The target was a bacterial gamma-glutamylcyclotransferase AIG2-like domain-containing protein.

Target sequence: MRLKVFVYGTLKPGECNYQSYCADKVVEAKKAYTWGELYHLPLGYPALTQGNRKAIGFLLTFADEGVLERLDELEDYHPQRSPQENEYERHKLLVYDLSGEPLGEAWGYLMALEKVRQLGGVLVPSGWWTTIGY

Starting minibinder sequence: GAEEIVRRIEAIQARIEVQKQAVRDQLVVLREAIRELQRVRREGASGEEIGRAENRVGLLIRRIKRILRVIENYHKLIPDLLDELEEVLRQ

In silico complex, binder last:
């Protein structure tokens, strides 16, 4: 079964982690959104919370399910650690193309709103985060 | 165009500086967390309290490593953008 991951930050095509973690393994990248609120953290990268805004990014499809373990390492998610000990939590998300048609479920990395607030996160009203502008 | 590529390089450099500052700030937090761990160990605190302090130190170390990796990956984009600039200028 192919692996599907929704990315909204440094893992997007054109962002700093795409080449190292995704480019060699991605078989399809499609611009997409999920429902949530996108924040920029003073640490220099974004976080997605549950919410009613459109968070815009890409749905990445990988033939190799082993990519997920590498993404978990990058996002500091471990299933056996408590959520308080992880930087992000991995969730299944419903994903849509830009016309609003369902693309199905994909993995995504979310941060609890409490943690976003503790880290000083600032809402990205457009729902689109980039290195150049947010 | 050429000016857009230069602007992208400048933006990446600015982001790297923000992240370097984030590392410095997190090192301060880490030092405080290490002191707290040492304190609870010296005072013979419960295993649960010591474990929480250890987990906090671990999280902060992993966070700093993560930020340093992001900085490294931003640096790797710059040579590629300079190659792109050279190509644009040849046209």
């Amino acid at each position: 079964m192919r692996l599907k991951v929704f990315v909204y930050g440094t893992l997007k095509p054109g962002e700093c982690n795409y080449q190292s973690y995704c480019a060699d393994k991605v078989v399809e990248a499609k611009k997409a959104y999920t429902w949530g609120e996108l924040y920029h953290l003073p640490l220099g990268y974004p976080a997605l919370t549950q919410g009613n805004r459109k968070a815009i990014g890409f749905l990445l499809t990988f033939a190799d399910e082993g990519v997920l373990e590498r993404l978990d390492e990058l996002e500091d998610y471990h299933p056996q650690r408590s959520p308080q000990e992880n930087e992000y939590e991995r969730h299944k998300l419903l994903v849509y193309d830009l016309s609003g048609e369902p693309l199905g479920e994909a993995w995504g990395y979310l941060m609890a709103l409490e943690k976003v607030r503790q880290l000083g996160g600032v809402l990205v009203p457009s729902g689109w985060w980039t290195t150049i502008g947010y | 165009g050429a000016e857009e590529i230069v602007r992208r390089i400048e933006a990446i450099q600015a982001r790297i500086e923000v992240q370097k500052q984030a590392v410095r700030d997190q090192l301060v937090v880490l030092r405080e967390a290490i002191r707290e761990l040492q304190r609870v160990r010296r005072e013979g605190a419960s295993g649960e309290e010591i474990g929480r302090a250890e987990n906090r130190v671990g999280l902060l170390i992993r966070r700093i490593k993560r930020i340093l990796r992001v900085i490294e990956n931003y640096h790797k984009l710059i040579p590629d953008l300079l190659d792109e600039l050279e190509e644009v200028l040849r046209q």

All structures and binding effects described here were computed, and only experiments could confirm them.

The first variant, A22R, replaced an alanine in the binder's first helix that rested against target Leu43. It was a poorer predicted binder than the starting sequence, which remained the parent. No reliable binding pose emerged, perhaps because arginine was too bulky for this spot.

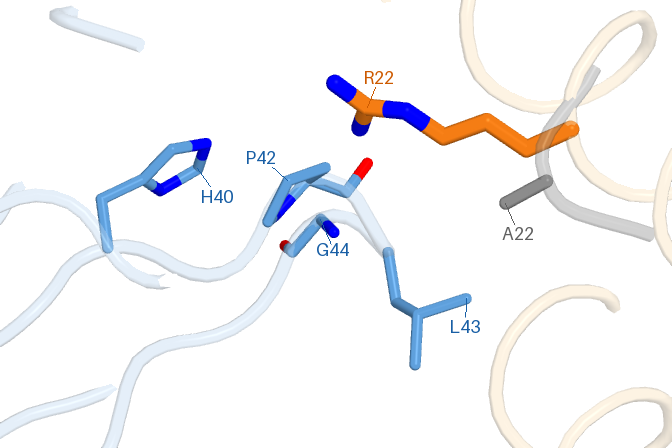
A22R near target Pro42 and Leu43, with the old side chain gray, the new one orange and target residues blue. The close-ups each come from a single predicted structure, whose polar contacts are dashed; the description keeps to bonds found in a majority of the models.

R15F, also in the first helix, removed an arginine that touched target Thr131 and Tyr134 and hydrogen-bonded to the Thr131 backbone. Predicted affinity was about unchanged, and the substitution was not kept. Phenylalanine lay against both residues and target Gly44, so packing may have offset the lost bond.

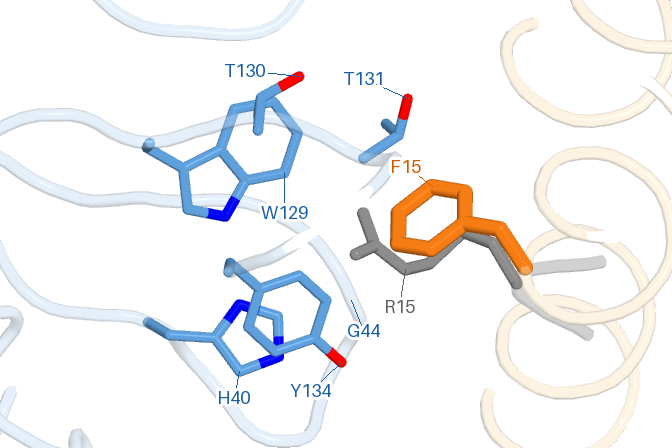
R15F beside target Gly44, Thr131 and Tyr134.

R62N altered a second-helix arginine that formed a salt bridge with target Asp76 and bonded to the Glu85 backbone, close to target Arg81. It was expected to enhance affinity and became the parent sequence. Asparagine hydrogen-bonded to Asp76, plausibly keeping a polar contact without repulsion from Arg81.

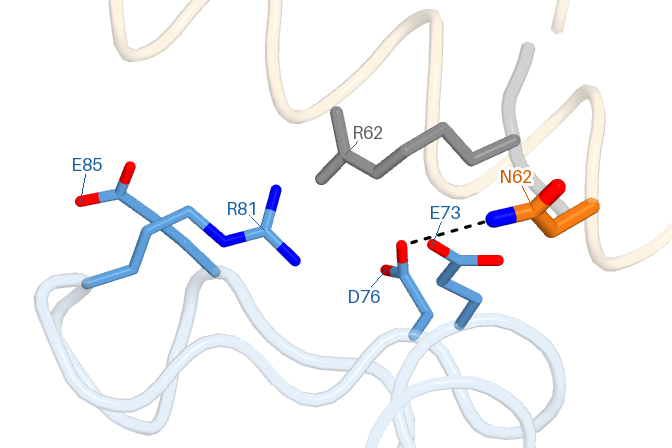
R62N near target Asp76, Arg81 and Glu85.

N62D replaced the amide bonded to target Asp76 with a carboxylate. It was predicted to be damaging and was dropped. The hydrogen bond gave way to two neighboring negative charges, which probably repelled each other.

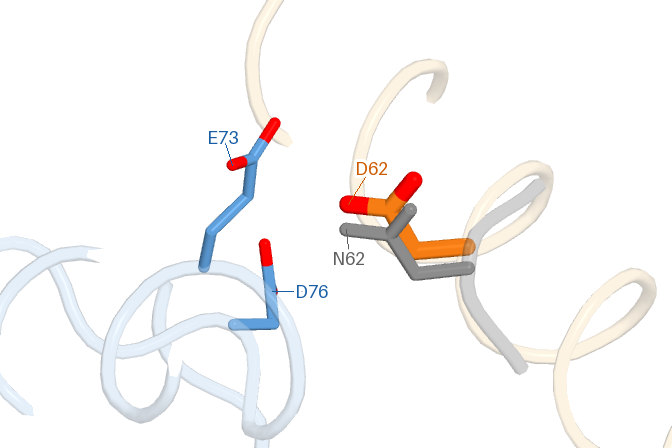
N62D beside target Glu73 and Asp76.

I67L exchanged a second-helix isoleucine touching target Leu43 for its isomer. The variant was a far poorer predicted binder. Leucine still touched Leu43, while binder Asn73 lost a hydrogen bond to target Thr131. Side-chain branching may have mattered, but the contacts did not explain so large an effect.

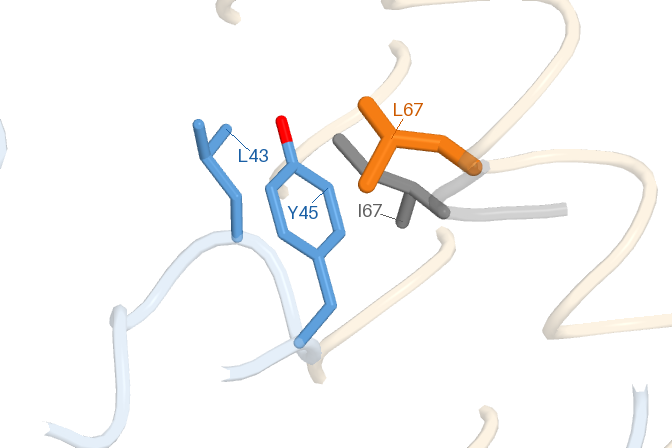
I67L near target Leu43 and Tyr45.

R66Q changed a second-helix arginine that lay against target Tyr45, bonded to the Leu74 backbone and paired with Glu87. It was predicted to be advantageous and was carried forward. Glutamine contacted Tyr45 and Leu74 and hydrogen-bonded to target Asn17, while binder Asn62 switched its bond from target Asp76 to the Leu74 backbone. The two amides may have suited each other here.

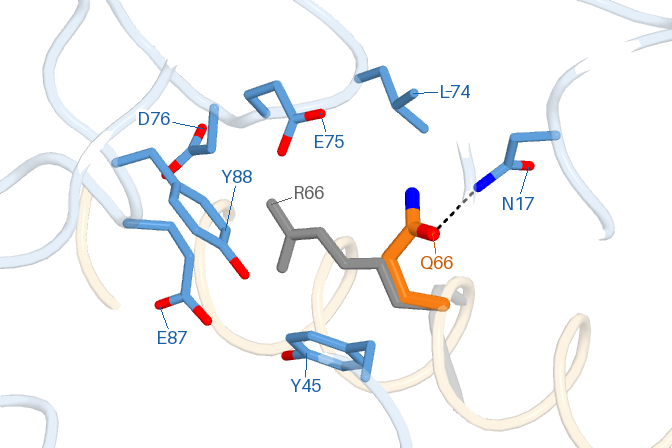
R66Q among target Asn17, Tyr45, Leu74 and Glu87.

Q19N+Q66R shortened a first-helix glutamine bonded to the backbone of target Pro42 and Gly44, and replaced the glutamine bonded to target Asn17. The pair was expected to reduce affinity greatly. Arg66 recovered its earlier contacts, but Asn19 scarcely reached the target loop. Lost backbone bonds probably added to the cost of undoing the previous step, although Q19N was never tried alone.

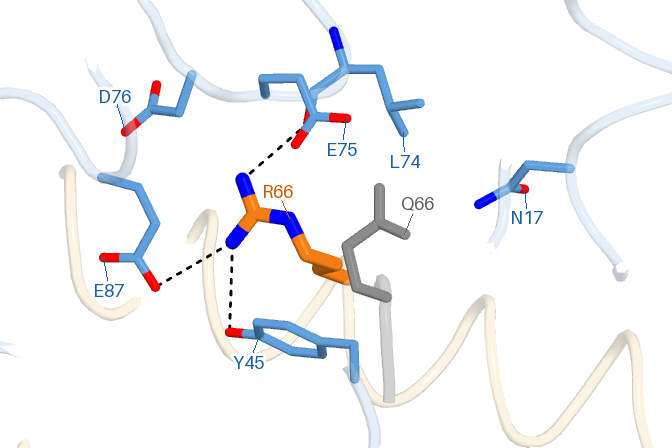
Q66R near target Asn17, Tyr45, Leu74 and Glu87.

N62R removed the asparagine now bonded to the backbone of target Leu74. It was predicted to be severely damaging. Arginine regained the salt bridge with target Asp76 but again approached Arg81, and binder Gln66 lost its bond to target Asn17. In this setting, the ion pair apparently could not repay those costs.

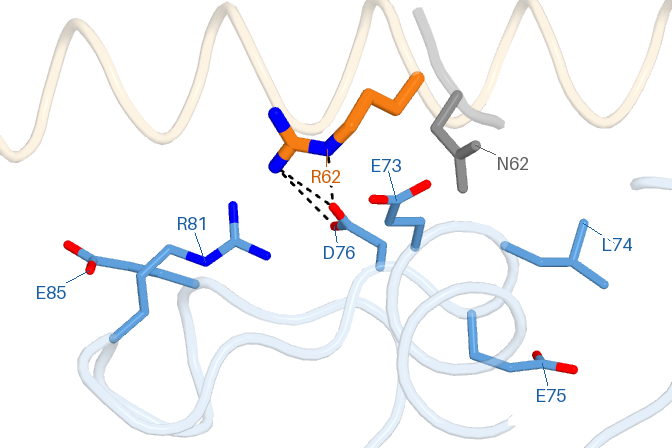
N62R near target Leu74, Asp76 and Arg81.

I67R put a charged residue in place of the isoleucine touching target Leu43. Predicted affinity fell steeply, and the parent sequence stood. The complex could not be modelled with confidence, consistent with a long, charged side chain fitting poorly at a hydrophobic contact.

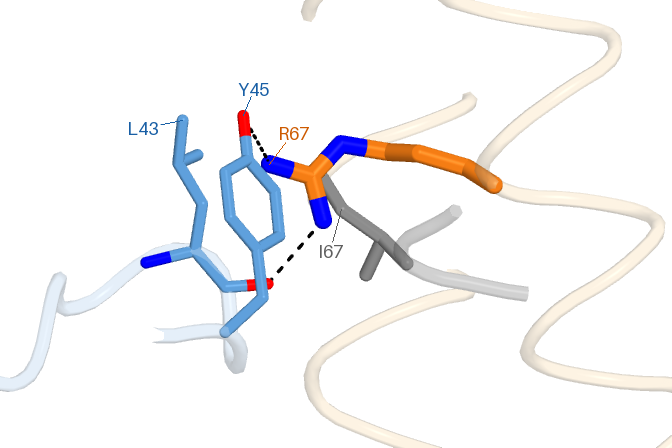
I67R beside target Leu43 and Tyr45.

A11Q+R15A+L59Q spanned both helices. Binder Ala11 had no steady partner, Arg15 touched target Tyr134 and bonded to the Ile132 backbone, and Leu59 lay against target Asn86 and Glu87. The variant was a much poorer predicted binder. Gln59 hydrogen-bonded to target Asp76 and the Glu85 backbone, but neither Gln11 nor Ala15 held a contact. Truncating residue 15 was a plausible cause, though the effects could not be separated.

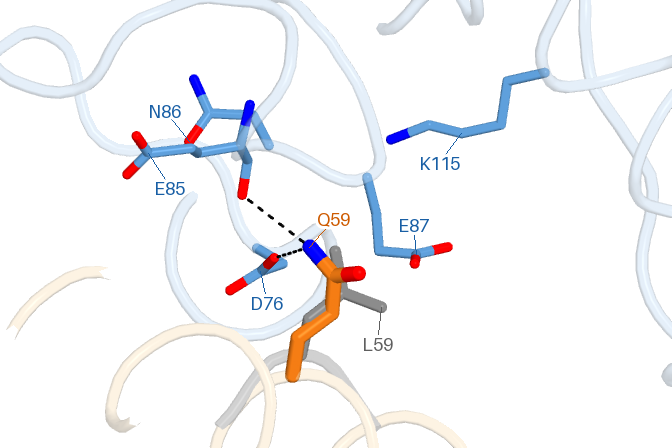
L59Q among target Asp76, Glu85, Asn86 and Glu87.

N62R+V70D replaced the asparagine bonded to target Leu74 and a second-helix valine that only grazed target Gly44. The combination was expected to enhance affinity and became the parent sequence. The binder shifted, with Asp70 touching target Cys16 and hydrogen-bonding to Asn17, Arg62 pairing with target Asp76, and binder Arg8 and Ala11 reaching target Ile132. Since N62R alone had fared badly in the same parent, Asp70 evidently made the difference, perhaps by anchoring a pose that accommodated the arginine.

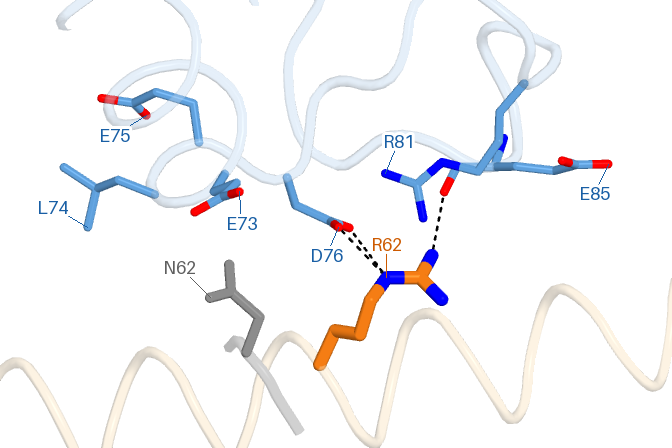
N62R among target Leu74, Asp76, Arg81 and Glu85.

I12N+R62I changed a first-helix isoleucine that brushed target Thr131 and the arginine paired with target Asp76. It was predicted to be highly damaging. No dependable pose was found. Losing a polar partner for Asp76 may have contributed, but neither substitution was examined alone.

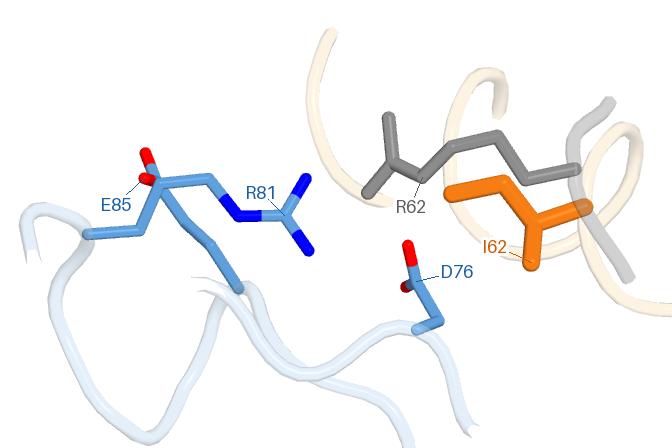
R62I near target Asp76, Arg81 and Glu85.

I12S+R15M+Q66R replaced that same lightly engaged isoleucine, an arginine bonded to the backbone of target Gly44 and Tyr134, and a glutamine now touching only target Leu74. This better predicted binder became the parent sequence. Ser12 remained peripheral, and Met15 lay against target Gly44 and Thr131. Arg66 contacted target Tyr45, bonded to Thr10 and the Leu74 backbone, and formed a salt bridge with Glu75. The shifted pose may have favored arginine here, although the gain belonged to all three substitutions together.

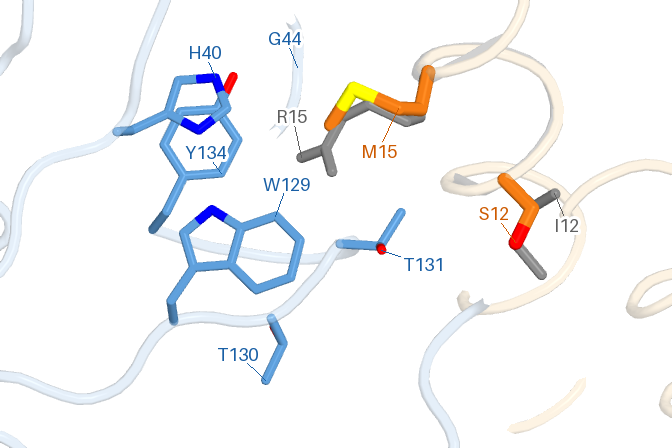
R15M and I12S near target Gly44, Thr131 and Tyr134.

L59K altered a leucine resting on target Glu85. It was predicted to be tolerated, with no clear gain, and was not kept. Lysine touched target Glu85 and Glu87 and bonded to the Gln84 backbone, but its approach to target Lys115 may have cancelled any benefit.

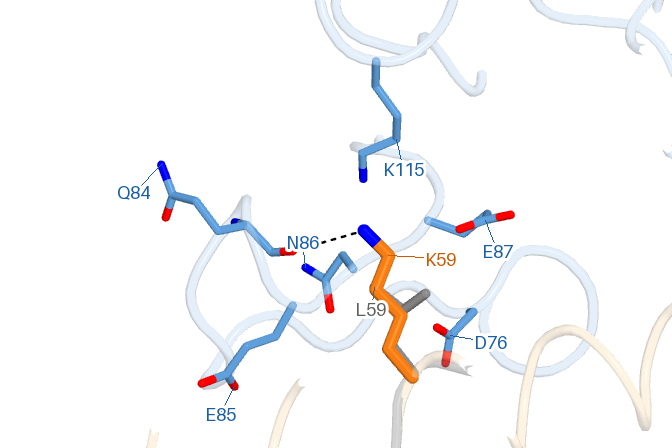
L59K among target Gln84, Glu85, Glu87 and Lys115.

A22K+N73D changed the alanine against target Leu43 and a second-helix asparagine that touched target Cys16 and bonded to Asn17 and Ser20. The pair was expected to reduce affinity sharply. Lys22 traded the Leu43 contact for a bond to the target Pro42 backbone, while Asp73 kept the Ser20 bond but lost that to Asn17. Either could have been responsible, although the lysine recalled the result with A22R.

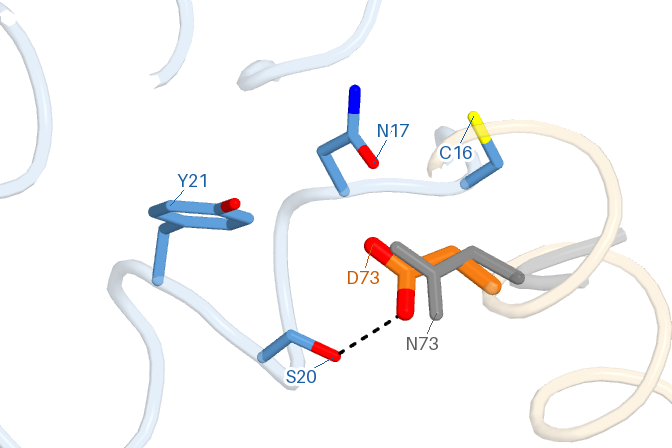
N73D beside target Cys16, Asn17 and Ser20.

D70L removed the aspartate that touched target Cys16 and bonded to Asn17. Predicted affinity stayed about level, and the parent sequence was retained. Leucine settled against target Thr10 and Tyr45, suggesting that nonpolar packing could stand in for the polar contact.

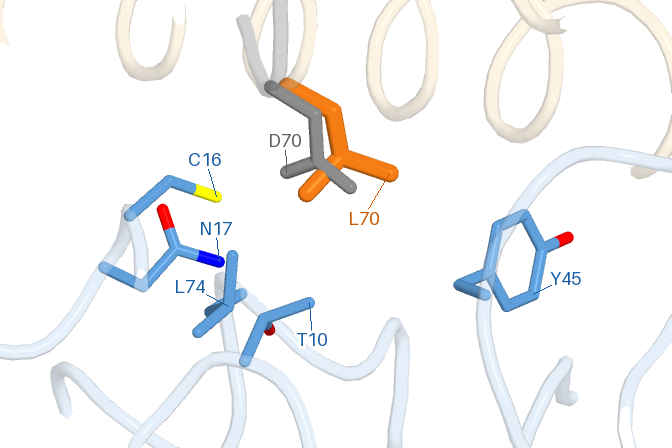
D70L among target Thr10, Cys16, Asn17 and Tyr45.

The best design overall differed from the start by I12S+R15M+V70D, with positions 62 and 66 having returned to arginine. It was a far better predicted binder than the start, and its interface was modelled with confidence.

Final sequence: GAEEIVRRIEASQAMIEVQKQAVRDQLVVLREAIRELQRVRREGASGEEIGRAENRVGLLIRRIKRILRDIENYHKLIPDLLDELEEVLRQ

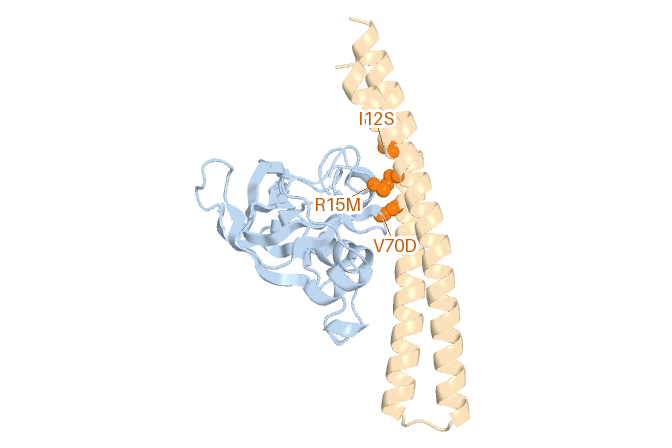
The final complex, with the target pale blue, the binder pale orange and the side chains that differ from the start as orange spheres.

Against this target, the predictions favored a binder presenting two helices with complementary roles. On the second, Arg62, Arg63 and Arg66 met target Asp76, Glu87 and Glu75, respectively, while Asp70, Asn73 and Tyr74 gathered around target Cys16 and Asn17. Position 70 accepted either aspartate or leucine, both of which reached the target where valine scarcely had. Positions 62 and 66 were best judged together with their neighbors, since amides were preferred alongside Val70, and arginines prevailed only in combinations containing Asp70.

At the target's Leu43 and Gly44 loop, the predictions favored a small residue at binder position 22, isoleucine at 67 and probably the reach of glutamine at 19. Position 15 appeared to need a side chain large enough to pack near target Thr131, such as methionine, phenylalanine or arginine. The models disfavored long cationic residues at 22 or 67, even the conservative leucine at 67, and an acid at 62 facing target Asp76. Less certainly, because they appeared only in combinations, alanine at 15, isoleucine at 62 and aspartate at 73 were also choices to avoid.